# Shaping a minibinder against a Bet v I/major latex protein domain

The target was a Bet v I/major latex protein domain-containing protein from rosids, and the sequence used may represent just one domain of it.

Target sequence: MQGHVSQDTPVGVPAALIWDVYRGLELGRLVDKLAPEVLGRVEFLEGDGGVGTIAKLTLPPGTPGRGYMKERFTKIDDENRVKETEVLEGGYKDLGFDVVRIRLEIVEKDSESCMVRSTIEYEGDEKLADVVSHVNVKPLEMMAEIIGKHLCQNKSTH

The starting design was a helical minibinder of 83 residues: SKKLKQKIELILIFLYALMFVQLQKLHAQEPDNPKIQEAFNAFNKAKTDEEWEKVFKKLIKVLTGEQRKDFERKMKKIIKKHL

Folding the sequences together gives this model.
Amino acid sequence: MQGHVSQDTPVGVPAALIWDVYRGLELGRLVDKLAPEVLGRVEFLEGDGGVGTIAKLTLPPGTPGRGYMKERFTKIDDENRVKETEVLEGGYKDLGFDVVRIRLEIVEKDSESCMVRSTIEYEGDEKLADVVSHVNVKPLEMMAEIIGKHLCQNKSTH
Amino acid sequence: SKKLKQKIELILIFLYALMFVQLQKLHAQEPDNPKIQEAFNAFNKAKTDEEWEKVFKKLIKVLTGEQRKDFERKMKKIIKKHL
Repeated sequence: MQGHVSQDTPVGVPAALIWDVYRGLELGRLVDKLAPEVLGRVEFLEGDGGVGTIAKLTLPPGTPGRGYMKERFTKIDDENRVKETEVLEGGYKDLGFDVVRIRLEIVEKDSESCMVRSTIEYEGDEKLADVVSHVNVKPLEMMAEIIGKHLCQNKSTH
Repeated sequence: SKKLKQKIELILIFLYALMFVQLQKLHAQEPDNPKIQEAFNAFNKAKTDEEWEKVFKKLIKVLTGEQRKDFERKMKKIIKKHL
């Protein structure tokens, strides 16, 4: 079986500004700086932010499962503002999925605003249909909101 | 002012994220508890201020006294940090 969940999160900053954060190491650095108690802590195990980079997210205390997720950056498309990662271990792979892929896309709305389109794709055995309701994009939505408001707040102070 | 409004909006986003973390803990501890399931479902659907207030009320009702004190302490810390 295969499926996905997706949600668009409006963000009141220009697409280029949010993309500069999402495209490389800065996204994880801001998560670690701004919101470790609610989003988790990010460390980079390999790579320089390009394709092949491996990141480890240590999930907030009390989160079910092994408490962390590792992912590899598999696509960084600056022209279309698309970033994809693939979960190596932990996270939703602990439910038994063969593939868990995260796609983060920045969609321009106008010169001062955009949408962050967050998608989790999954593939696995047909019996996993019973647990697909556990796949939740809310953390990715909340990340987009936190990063977006942070960038908007900094723009206002300058 | 617009700066205060932006700070309040950011505080609210962090508070919603804290509710999510708490709901994940509760669901892991009691996966079959219908009141916890109801609160988590309400969280996933919430969009308006009224709906978020309902989520908060449902969450508070399922916390023990000690969990409630810990959750309230974390909320106050978020408010202090960002205001």

The site combined a target helix, bearing K138, M142, I146 and K149, with loops around V38 and P60. The binder laid its first helix across these features.

All structures and outcomes below came from computational prediction, and none was confirmed by experiment. Each design made a single change to the incumbent, the best design up to that point, and was judged against it.

## Around target K138

The first design made the change W52->Y in the binder's third helix, where the tryptophan had no stable contact with the target. Predicted affinity increased, and Y52 was carried forward. The tyrosine rested against target K138 and hydrogen-bonded to it, suggesting that the smaller, hydroxyl-bearing ring suited this lysine. Elsewhere, binder F43 reached target M142, the backbone of binder A46 hydrogen-bonded to target K138, and binder K47 formed a salt bridge with target E141.

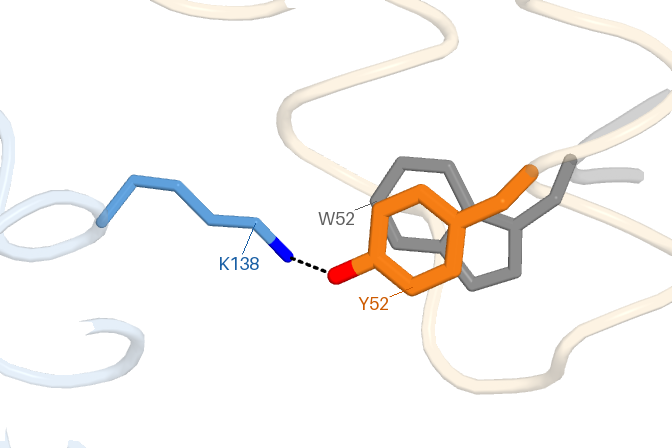
W52->Y beside target K138, with the old side chain in gray, the new one in orange and the target residue in blue. Throughout, dashed lines are the polar contacts of just the one model drawn; the description keeps to bonds found in a majority of the models.

In the binder's second helix, F43->I replaced a ring that lay against target K138 and M142. The result was a large predicted gain, and this design became the incumbent. I43 gave up those contacts but hydrogen-bonded to target K138 through its backbone, while binder F20 gained contact with the same lysine. Removing the ring may have let the binder settle better around K138.

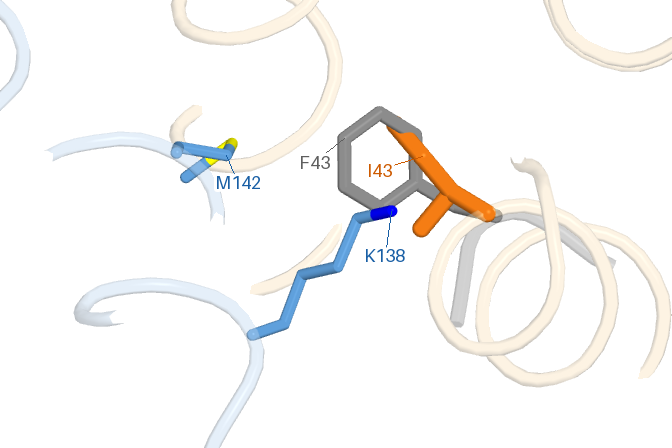
F43->I with target K138 and M142.

## Along the first helix and beside the target helix

Binder K25, late in the first helix, touched G62 in a target loop. With K25->L, computed binding went down sharply, so lysine stayed. Leucine still touched the glycine, but hydrogen bonds from binder N44 to target N136 and from binder K47 to target Q7 disappeared. A hydrophobic side chain may have been ill suited to this edge of the site, although the local contact did not explain the loss.

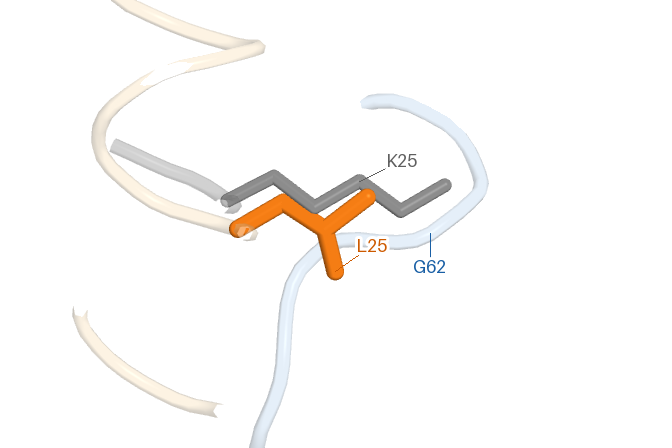
K25->L next to target G62.

The change F20->Q altered a first-helix residue that sat against target K138, P139 and M142. This design was predicted to bind more weakly and was set aside. Glutamine kept only the contact with K138, probably because a polar amide could not cover proline and methionine as the aromatic ring had.

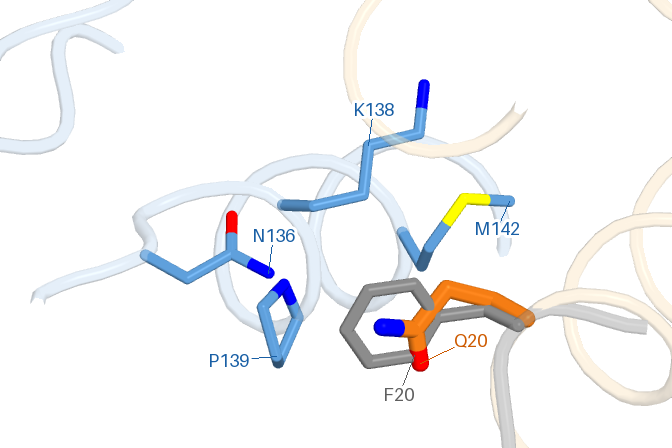
F20->Q among target N136, K138, P139 and M142.

Earlier in that helix, E9->D shortened a binder side chain that formed a salt bridge with target K149. Predicted affinity was essentially unchanged, and the incumbent kept E9. Aspartate touched the lysine without forming the bridge, which suggested that the charge pair contributed little.

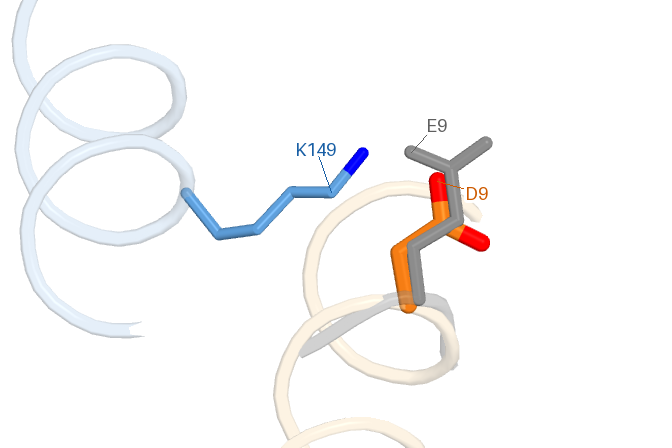
E9->D opposite target K149.

Binder A46, in the loop after the second helix, hydrogen-bonded to target K138 through its backbone. A46->Y was predicted to be very harmful and was not kept. Tyrosine preserved that bond and leaned against the lysine, but binder Y52 lost its own hydrogen bond to it, and binder K47 lost its links to target Q7 and E141. The added bulk probably disturbed this polar network.

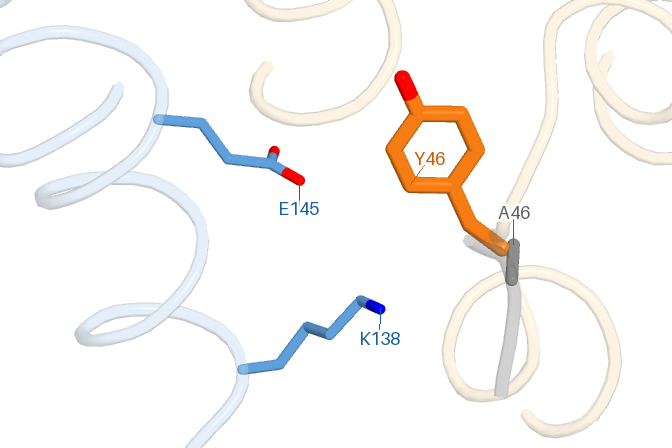
A46->Y with target K138 and E145.

## Facing the target loops

V21->F enlarged a residue of the binder's first helix that nestled against target V38 and P60. Predicted affinity decreased steeply, leaving the incumbent in place. Phenylalanine retained both neighbors and also reached target L39, while binder K47 lost its hydrogen bond to target Q7. The ring may have been too large to fit without shifting the binder.

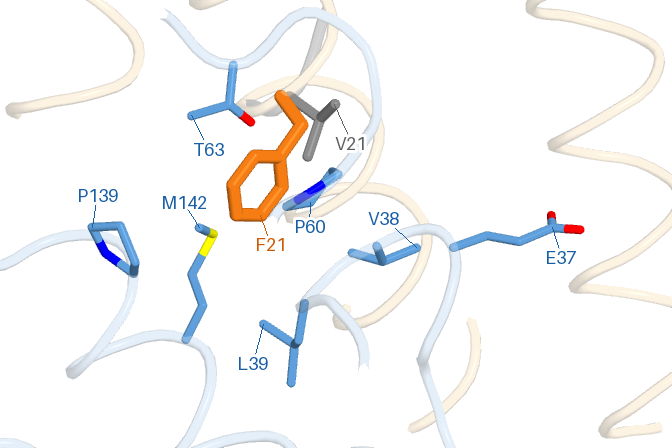
V21->F amid target E37, V38, L39, P60, T63, P139 and M142.

The next design, K25->R, returned to the binder lysine beside target G62. Computed binding held about level, and K25 remained. Arginine made the same contact. Taken with the leucine result, this suggested that the position preferred a long, positively charged side chain.

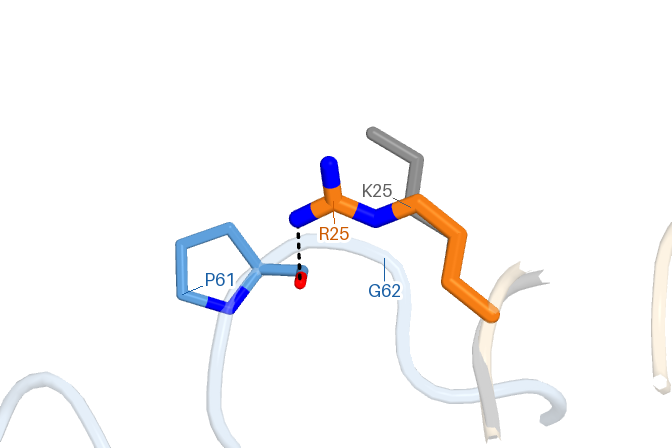
K25->R near target P61 and G62.

V21->E put a carboxylate where the binder's valine had met target V38 and P60. A predicted loss followed, and valine was retained. Glutamate only grazed target E37, V38 and P61. It probably sacrificed snug nonpolar contact while bringing a negative charge near that of E37.

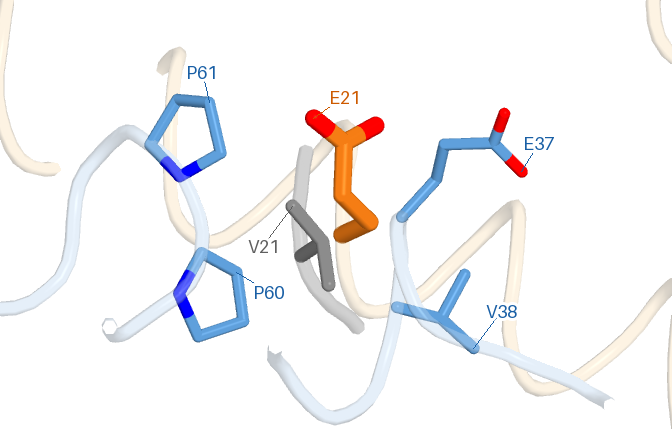
V21->E with target E37, V38, P60 and P61.

In the middle of the first helix, binder F14 contacted target L34, A35 and I146. With F14->I, computed binding went up, giving a new incumbent. Isoleucine kept A35 and I146 but let go of L34. Binder Q6, E9 and L10 gained contacts with target Q153, K149 and I146, respectively, while binder A28 left target P64. The smaller side chain may have allowed the early turns of the helix to lie closer to the target.

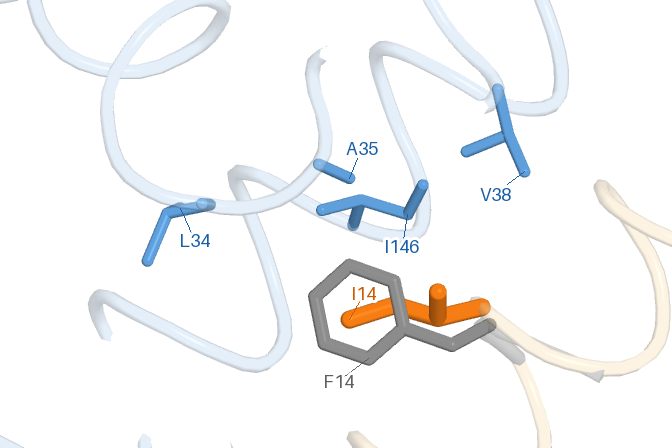
F14->I among target L34, A35, V38 and I146.

## Polar contacts along the target helix

I43->K placed a positive charge on the second-helix residue whose backbone hydrogen-bonded to target K138. The design was predicted to bind much more weakly, so I43 stayed. The new lysine found no lasting partner, and binder F20, Q24 and N44 lost their respective contacts with target P139, P64 and N136. Repulsion from target K138 was a plausible cause.

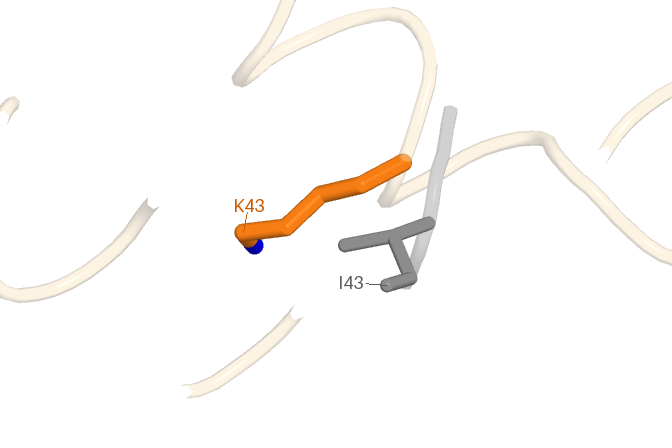
I43->K, with no target residue near enough to be drawn.

Binder K47, in a loop, formed a salt bridge with target E141 and lay close to the like charge of target K138. K47->R was predicted to be harmless but offered no clear gain, and it was not adopted. Arginine kept both charge relationships and hydrogen-bonded to target Q7. Either basic residue appeared adequate here.

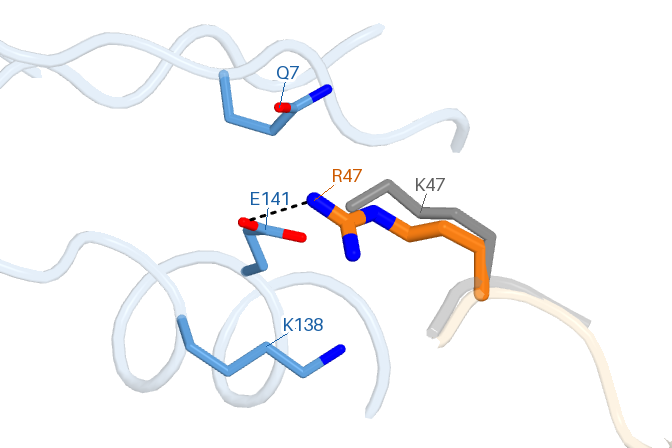
K47->R with target Q7, K138 and E141.

Near the start of the first helix, K7->H replaced a binder lysine that only brushed target Q153. Predicted affinity hardly moved, and the incumbent stood. Histidine hydrogen-bonded to the glutamine, but such a bond at the rim may have been worth little more than one to water.

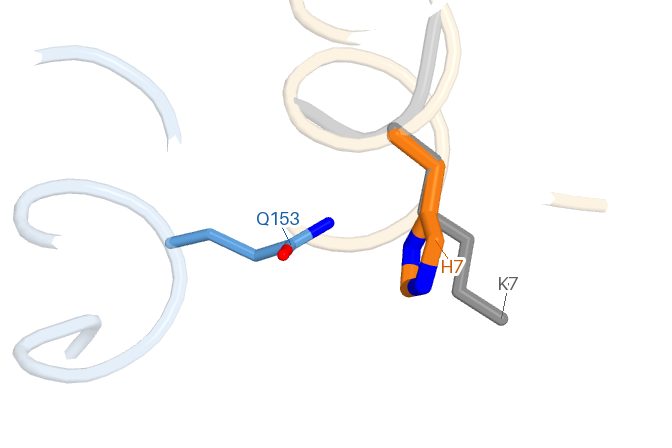
K7->H beside target Q153.

## The center and flanks of the first helix

A17->M lengthened a small, central binder residue that touched target V38 and M142. Computed binding stayed about the same, and alanine was kept. Methionine extended the contacts to target L39, P139 and I146, and binder Y52 reached target M142. The cost of accommodating a long, flexible chain may have offset the added contact.

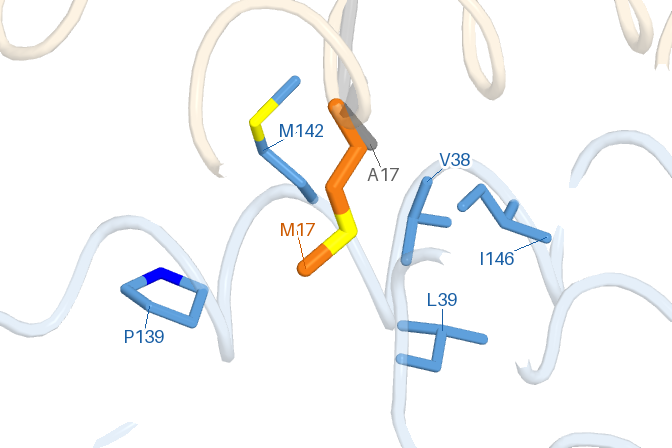
A17->M surrounded by target V38, L39, P139, M142 and I146.

Farther along the helix, binder Q24 lay against target P64. Q24->T brought a predicted loss and was dropped. Threonine still met the proline, and binder A28 and I43 gained contacts with target P64 and M142, respectively. However, binder N44 lost its hydrogen bond to target N136, and binder K81 traded one with the backbone of target L34 for a salt bridge with target E37. Threonine, which is less favorable in helices, may have altered how the binder sat.

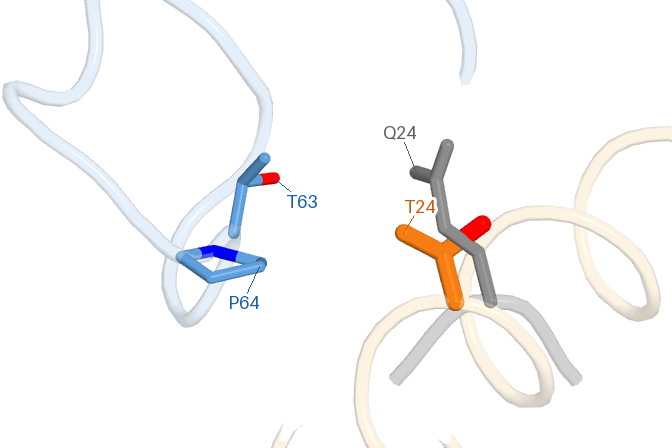
Q24->T alongside target T63 and P64.

E9->R reversed the charge of the binder glutamate that touched target K149 and formed a salt bridge with it. The change was predicted to be neutral, and E9 remained. Arginine lay against the lysine despite their like charges, again implying that charge mattered little here.

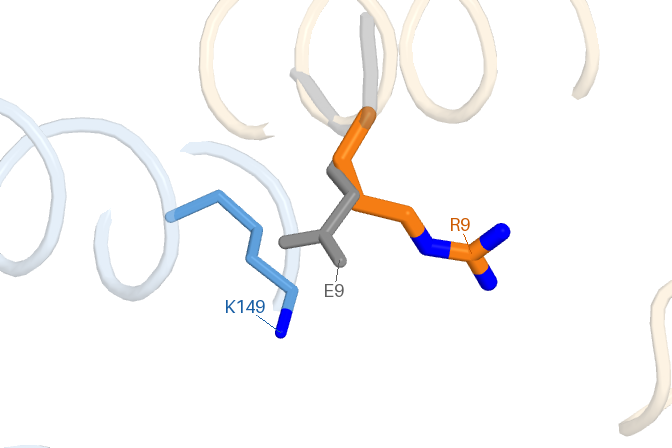
E9->R facing target K149.

A17->I introduced a branched side chain where the binder's alanine met target V38 and M142. Predicted affinity decreased, and the change was discarded. Isoleucine added target L39, binder A28 reached target P64, and binder K81 paired with target E37. Meanwhile, binder E9 and L10 no longer rested on target K149, and binder V21 lost target P60. Unlike flexible methionine, a residue branched near the backbone may have propped the helix away from its seat.

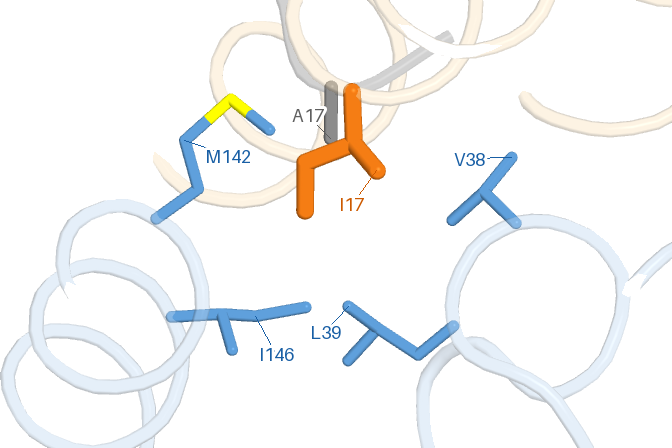
A17->I with target V38, L39, M142 and I146.

E9->D was then made in the incumbent carrying I14, where binder E9 both touched target K149 and bridged to its charge. Computed binding showed no real change, and glutamate was retained. As before, aspartate touched the lysine without a salt bridge, which appeared dispensable.

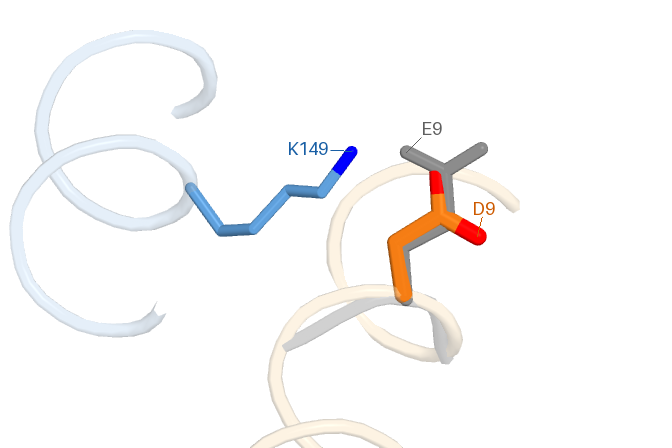
E9->D next to target K149.

## The whole interface

The best design overall combined W52->Y, F43->I and F14->I, and it was predicted to bind far more tightly than the starting design, with a confidently modelled interface.

Final sequence: SKKLKQKIELILIILYALMFVQLQKLHAQEPDNPKIQEAFNAINKAKTDEEYEKVFKKLIKVLTGEQRKDFERKMKKIIKKHL

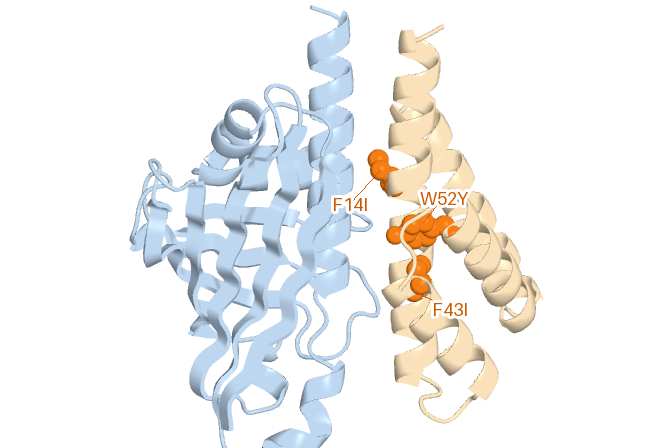
The final complex, with the target in pale blue, the binder in pale orange and the side chains that differ from the start as orange spheres.

The predictions favored a closely fitted nonpolar face on the binder's first helix. L10, I13 and L18 belonged to this face but were never varied. Isoleucine outperformed phenylalanine at position 14, alanine or flexible methionine suited 17, an aromatic ring suited 20, and compact valine suited 21. Toward the target loop, glutamine was preferred at binder position 24, and lysine or arginine at 25.

Around target K138, the favored binder residues were I43 and a small A46, both hydrogen-bonding through their backbones, together with Y52 and a basic residue at 47 to pair with target E141. Binder positions 7 and 9 tolerated the substitutions tried.

The predictions argued against bulky rings at binder positions 21, 43 and 46, the branched replacements tried at 17 and 24, glutamine at 20, a negative charge at 21, leucine at 25 and a positive charge at 43. Extra contacts at one residue did not ensure a predicted gain, and the favored changes were those that also improved contacts elsewhere in the interface.